Designing a minibinder against a Prevotella family 2 glycosyl transferase

This site asks a binder to cover greasy side chains while accommodating the charges beside them. On the target, a family 2 glycosyl transferase from an unclassified Prevotella, helical Leu82 and Ile86 lie among the basic Arg79, Arg81 and Lys89. The site continues along a strand bearing Phe68 and a largely polar loop from Pro70 to Ser78. Nothing here is measured: all structures and effects are predicted.

Target sequence, possibly one domain of the protein: MLSDTIKLSVIISVHDQAEALEQNLPLFLSSQGEVNYEVIVVDDSSSDETPDVLKRFKIEYPRLYTTFLPHSEFPSPSRRRLALTIGAKAAHSEWIAIVDINRPPVNESWADFLYNNINKQSEVVSVYRNKKNSIQSWDSLEEASPFICKAERRSGHGHQGNLLTYQRGAYDSIVVRKDRIYDALRLFDKEISSSQLCGLSIKIFLTNIFN

Starting design, 68 residues: SEVRQFLESVKDFMKQDIPEEDFLEILRILKQLMARAARHHDDDDDDDVSYDELKRFIEEFVRNFLRQ

Predicted complex (target, then binder):
């Protein structure tokens, strides 16, 4: 039996990214897979052509929904999380996928990959870019750390690039239940260091389904 | 209007417990919208949200947060 039920709600937060939307939003809208999904773009107070670009794409792509977060004169550092949470509240699926407009999919069935790797034992699935043409996965940040961390220069004592530290790179995507989005963002945006602090069960993939 | 769409999003937040950080940011945004409505000429948008409507919305939003 074919289902009209939306299985995955893909959330994209944008701010002054009209060009990236022009180039990359169609790639998020045009998955070749079988999963029925929607795309929700949250316009975080853009002042460029972002609203006009979104209006045009809404006419062409029925799976596109748009909403926005109004301007604030003294914006909190947490506005991105709030924008993503607004998108999640608008979602018709229990399952949310957070993606980046600057990291468009290269896998023809990217939405199917995200959805098919959801399971009852993992509340959050994260995807990191792989230099190799292979898929690797782990059930903990500790185990994944050697593969997803990057060396980064830090100003330890005012010296240029004198201290190297290792920290997690940026994820390409997070898939999470709607009711756990806040904890997942705190963990993977590096606000907390361990899934044990927020009680999340996780799965981490190293793969190249986004560019 | 975009303001009315935002208020609908906030109503969805009110259906569940709201973390304090989100409550404060939303409240800041609502107060700024109310201040703009106080200065608004109401000359071209039949879907505008009035100062009084925003004031009542803010009161309910705060009341809802305090009840959780």

The binder meets the site with its first two helices and the loop joining them. Each round makes one or more swaps in the working design, meaning the best so far, and is compared with it.

Round 1. Gln5Arg/Phe13His, both in helix 1, gives a predicted loss. Gln5 hydrogen-bonds to the target's Tyr65 and the backbone of Thr66, while Phe13 nestles among the target's Leu82, Thr85, Ile86 and Lys89. Neither replacement keeps a steady contact. The binder shifts, its Gln16 losing a hydrogen bond to the target's Lys89 and its Arg28 reaching the target's Phe74. A smaller, more polar histidine probably fills the greasy patch poorly, although either swap could be responsible.

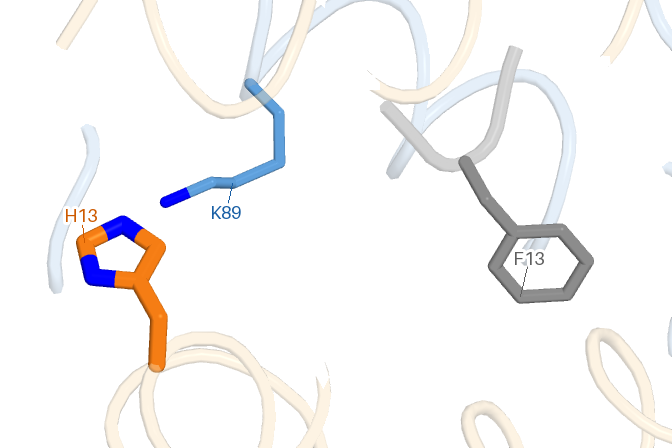
Phe13His near the target's Lys89, with the old binder laid onto the new pose; the old side chain is gray, the new one orange and target residues blue. Dashes in these pictures mark polar contacts in a single prediction; a bond that most other predictions lack is treated as absent in the text.

Round 2. Glu2Tyr, at the start of helix 1, leaves predicted binding about the same. Tyrosine rests against the target's Phe68, as glutamate does. The binder's Phe6 picks up the target's Leu69, but Gln5 loses its contacts with the target's Thr66 and Thr67, and Phe13 loses the target's Ile86. Pairing aromatic rings here brings no net benefit, so the swap is not kept.

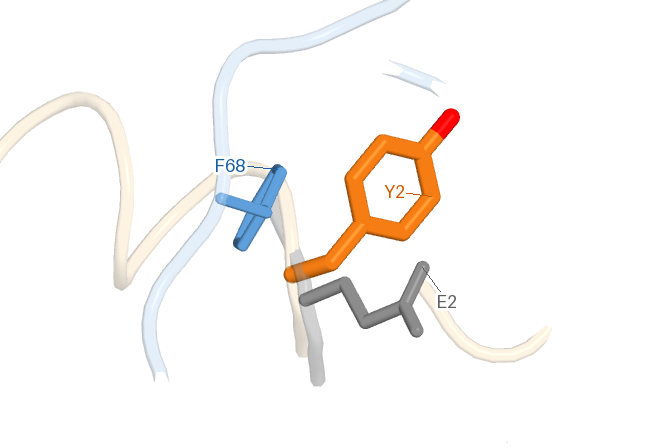
Glu2Tyr beside the target's Phe68.

Round 3. With Glu2Gln/Gln5Glu/Asp22Val, the design is expected to be a much weaker binder. The variant cannot be placed reliably on the target, so only the old contacts offer clues. Glutamate at position 5 lacks the amide with which glutamine donates hydrogen bonds to the target's strand. In helix 2, valine cannot reproduce Asp22's salt bridge to the target's Arg81, and its branched side chain suits a helix poorly. These effects cannot be separated from each other or from the lost charge at position 2.

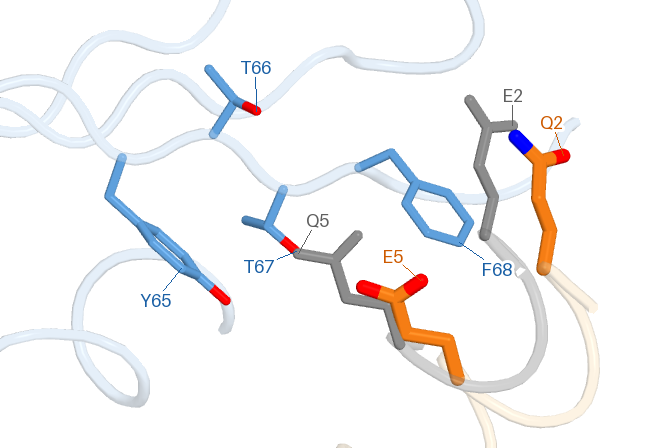
Gln5Glu and Glu2Gln with the target's Tyr65, Thr66, Thr67 and Phe68.

Round 4. A predicted loss follows Gln5His/Glu21Leu. No dependable binding position emerges. Histidine is more rigid than glutamine and may not reach the same partners on the target's strand. Leucine, early in helix 2, removes the acid that pairs with the target's Arg81. Either change could account for the result.

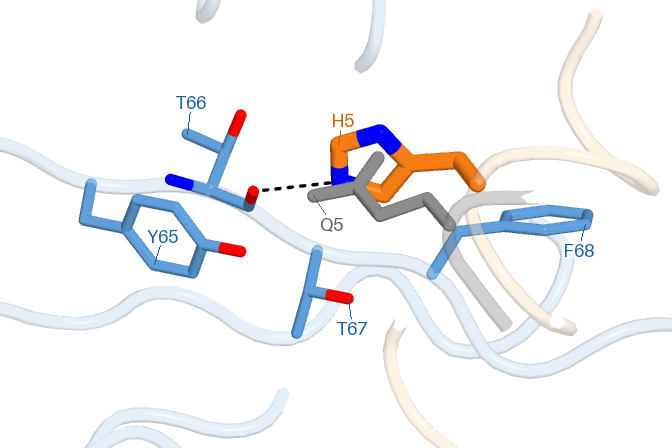
Gln5His with the target's strand from Tyr65 to Phe68.

Round 5. Arg28His, in helix 2, makes no appreciable difference to predicted binding. Arginine only grazes the target's Ser72 and Phe74. Histidine sits against Phe74, and the binder's Glu25 gains a hydrogen bond to the target's Ser76. These additions at the edge of the interface appear to be worth little, and Arg28 stays.

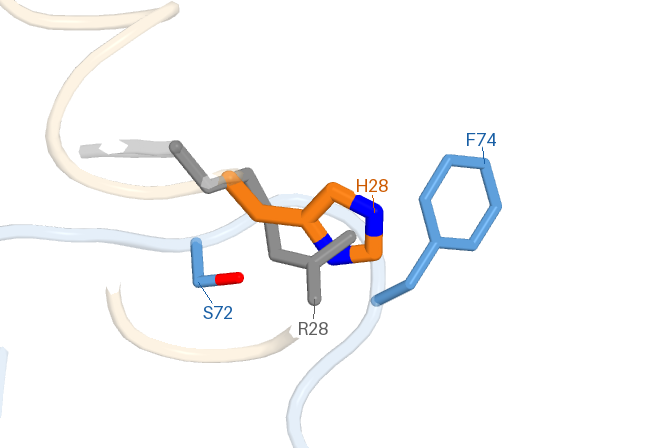
Arg28His near the target's Ser72 and Phe74.

Round 6. Glu25Leu, also in helix 2, is expected to bind about as well as the working design. Glutamate touches the target's Ser76 and Leu82 and forms a salt bridge with Arg79. Leucine gives up the bridge but lies against all of these and Ser78, while the binder's Gln5 adds a hydrogen bond to the target's Thr67. Nonpolar contact seems to make up for the lost charge pair. The swap is not adopted in this round.

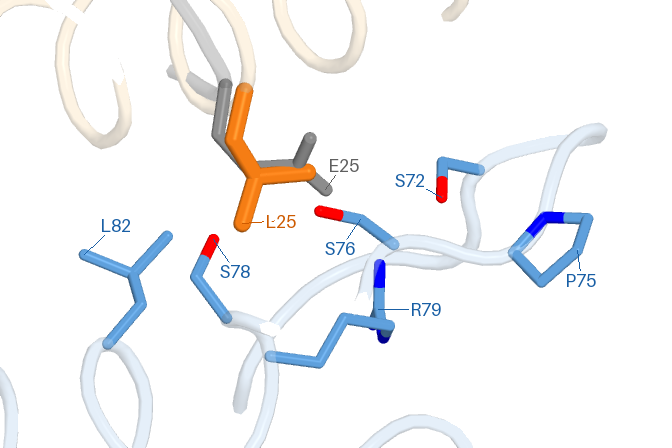
Glu25Leu among the target's Ser72, Pro75, Ser76, Ser78, Arg79 and Leu82.

Round 7. The Phe13Tyr/Asp22Glu variant is expected to be a weaker binder. Both swaps are conservative, yet its placement on the target becomes uncertain. Tyrosine adds a hydroxyl to the ring that lies by the target's Leu82 and Ile86, where it may lack room or a partner. Glutamate keeps the negative charge but holds it farther out, which may disturb the pairing with the target's Arg81. Neither is tested alone.

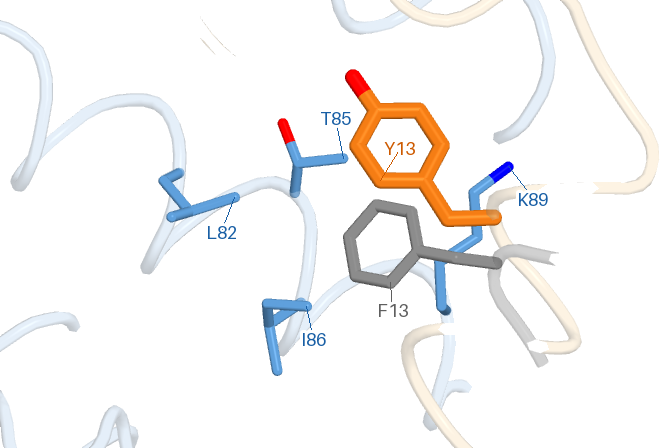
Phe13Tyr with the target's Leu82, Thr85, Ile86 and Lys89.

Round 8. Glu21Trp brings a predicted loss. A bulky, neutral ring replaces the carboxylate paired with the target's Arg81, and the variant finds no convincing position. As the only swap, it shows that position 21 matters. Together with round 4, it suggests that a hydrophobic side chain cannot stand in for this acid.

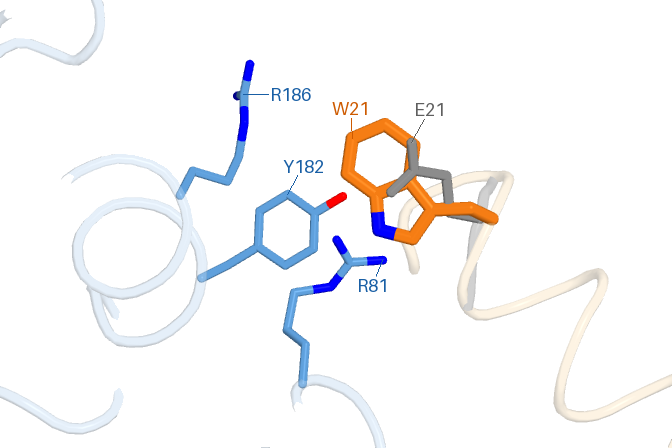
Glu21Trp near the target's Arg81, Tyr182 and Arg186, with the variant laid onto the earlier design's pose.

Round 9. Ile26Pro, within helix 2, is expected to make a weaker binder. Proline still touches the target's Leu82, as isoleucine does, and the binder's Asp12 gains a salt bridge to the target's Lys89. Gln5 and Phe13 lose the same contacts as in round 2, where the outcome was neutral, so the contacts explain little. A likelier cause is strain in the helix, since proline cannot donate a backbone hydrogen bond.

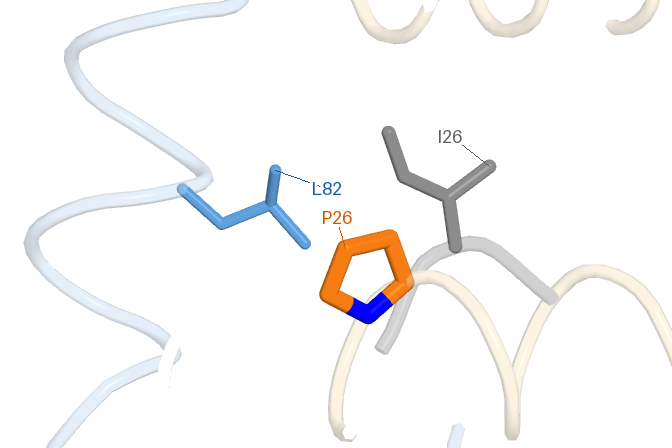
Ile26Pro beside the target's Leu82.

Round 10. For Glu21Arg/Arg28Asp, the predicted loss is large. Both helix 2 charges are reversed, and the variant has no trustworthy placement. Arginine at position 21 would put a positive charge by the target's Arg81, turning attraction into repulsion. That fits the other swaps at this position, though aspartate at position 28 may contribute too. The starting design remains the working design.

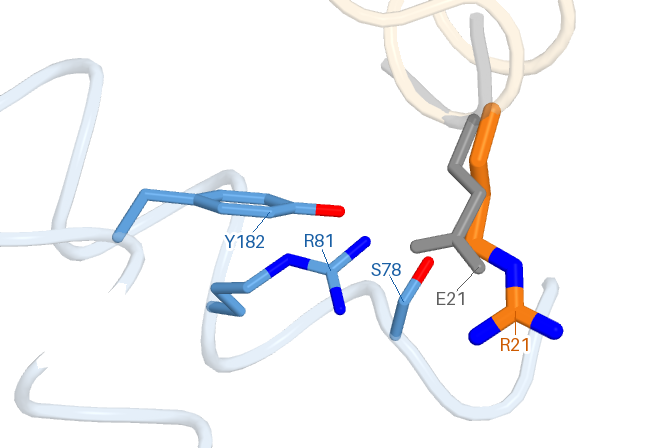
Glu21Arg near the target's Ser78, Arg81 and Tyr182, with the variant laid onto the earlier design's pose.

Round 11. Pro19Glu, in the loop between the helices, gives a large predicted gain. Proline simply rests on the target's Tyr182. Glutamate hydrogen-bonds to that tyrosine through its own backbone, and its side chain forms salt bridges with the target's Arg186 and Lys190. The binder's Gln16 also reaches Tyr182, while Gln5 lets go of the target's Thr66 and Thr67. The benefit plausibly comes from both an acid facing a basic patch and a backbone freed of proline's ring. This becomes the working design.

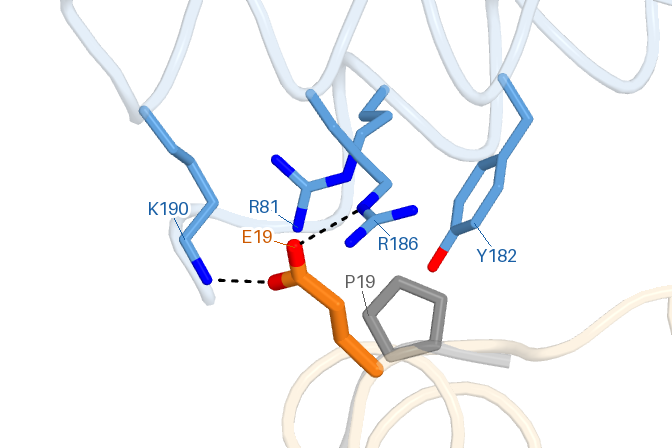
Pro19Glu with the target's Arg81, Tyr182, Arg186 and Lys190, the old binder laid onto the new pose.

Round 12. Predicted binding is essentially unchanged by Asp12Ser/Ile18Val/Glu19Asp. In helix 1, serine keeps aspartate's contact with the target's Lys89 and adds a hydrogen bond. In the loop, the smaller valine largely withdraws from the target's Tyr182. Asp19 preserves the backbone hydrogen bond to Tyr182 and the salt bridges to the target's Arg186 and Lys190. A shorter acid thus seems tolerable, though small effects may cancel. None of these swaps is kept.

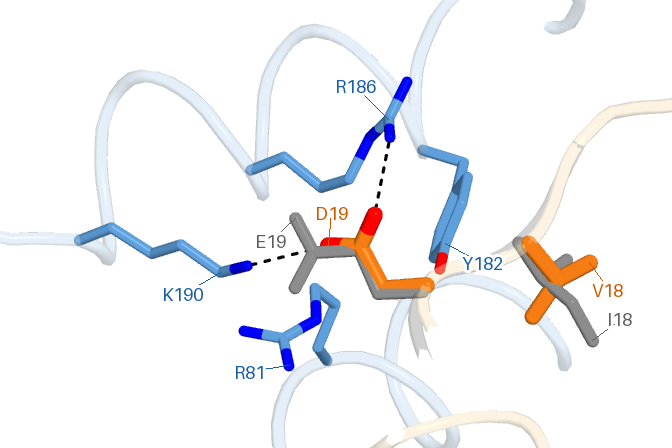
Glu19Asp and Ile18Val with the target's Arg81, Tyr182, Arg186 and Lys190.

Round 13. Asp17Gly/Asp22Tyr/Gln32Glu is expected to be a stronger binder. In the loop, Asp17 hardly reaches the target's Tyr182, whereas glycine hydrogen-bonds through its backbone to the target's Lys89, perhaps helped by its flexibility. Tyr22 gives up aspartate's salt bridge to the target's Arg81 and hydrogen bond to Tyr182, and instead spreads across Arg81, Leu82, Thr85 and Tyr182. A broad ring may suit this partly nonpolar surface better than a small acid. Farther along helix 2, Glu32 retains the hydrogen bond to the backbone of the target's Glu73, adds one to Ser72 and leaves His71. Helix 1 resettles, with Ser9 hydrogen-bonding to the target's Thr67 and Phe13 trading the target's Leu82 for Lys89. No swap can be credited alone, and all three are carried forward.

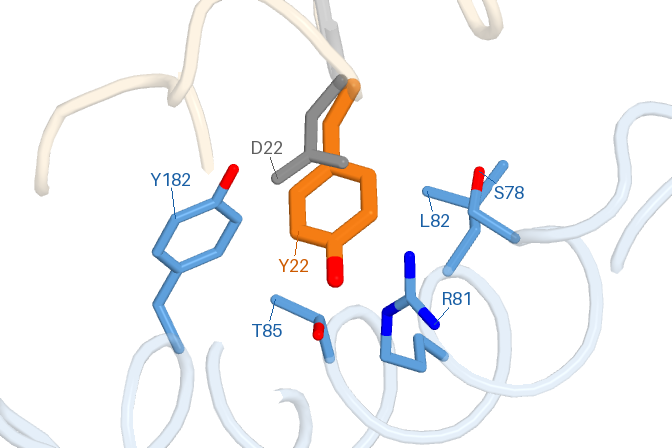
Asp22Tyr with the target's Ser78, Arg81, Leu82, Thr85 and Tyr182, the old binder laid onto the new pose.

Round 14. Glu25Leu/Ile26Met, at neighboring positions in helix 2, yields a predicted gain. At this stage Glu25 hydrogen-bonds to the target's Ser76 and Ser78; leucine abandons those bonds and lies against Ser76 and Leu82. Methionine keeps isoleucine's contact with Leu82. The binder's Phe13 regains Leu82, while Ser9 meets the target's Ile86 and Arg28 the target's Phe74. Better nonpolar cover around Leu82 is a reasonable explanation. Because Glu25Leu alone was neutral in round 6, the gain may depend on methionine, on the pair, or on the swaps adopted since. Both enter the working design.

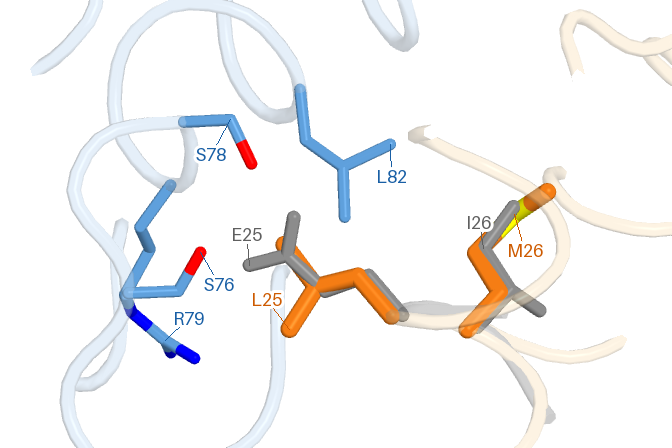
Glu25Leu and Ile26Met with the target's Ser76, Ser78, Arg79 and Leu82.

Round 15. Glu19Gly/Arg28Leu/Leu33Ile is expected to be a far weaker binder. Its position on the target cannot be modelled with any certainty. Glycine removes the loop side chain introduced in round 11, which by now rests on the target's Tyr182 without its earlier salt bridges. In helix 2, Leu28 replaces the arginine lying against the target's Phe74, and Ile33 brings branching close to the backbone where leucine meets the target's Pro70. A floppier loop or a poorer helix fit could be responsible, and the working design stands.

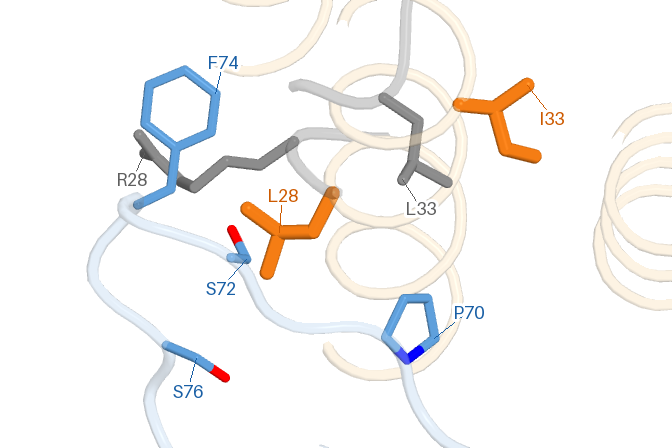
Arg28Leu and Leu33Ile with the target's Pro70, Ser72, Phe74 and Ser76.

The best design overall comes from round 14 and carries Asp17Gly/Pro19Glu/Asp22Tyr/Glu25Leu/Ile26Met/Gln32Glu. It is expected to be a much stronger binder than the start, and its interface is modelled with confidence.

Final sequence: SEVRQFLESVKDFMKQGIEEEYFLLMLRILKELMARAARHHDDDDDDDVSYDELKRFIEEFVRNFLRQ

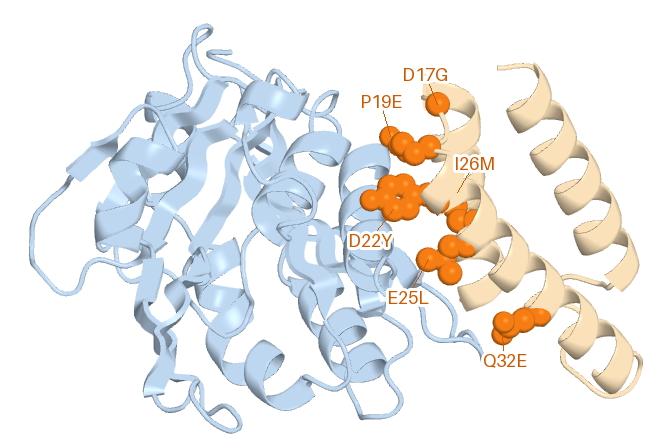
The whole final complex, with the target pale blue, the binder pale orange and side chains that differ from the start as orange spheres.

The predictions favor a binder that covers the target's Leu82 and its neighbors with nonpolar and aromatic side chains: Phe13, Tyr22, Leu25 and Met26. The binder's Phe6, Ile29 and Leu33 extend that cover to the target's Pro70. Around this core, the favored design makes hydrogen bonds from Ser9 to the target's Thr67, from Gln16 and Gly17 to the target's Lys89, and from Glu32 and Arg36 to the target's loop at His71 to Glu73. Most of these preferences come from grouped swaps or untested positions.

The clearest evidence concerns two acids on the binder. Position 21 favors glutamate, which pairs with the target's Arg81 and, in the final model, hydrogen-bonds to Ser78 and Tyr182 despite lying near the like-charged Glu191. Position 19 strongly favors glutamate over proline, and aspartate appears acceptable, although the salt bridges from this position do not persist. Not every charge pair needs preserving, as positions 22 and 25 both end up neutral, and aromatic rings at positions 2 and 28 offer no predicted benefit alone. The predictions argue against removing the acid at position 21, against proline at position 26 and, less certainly, against more polar rings in place of Phe13.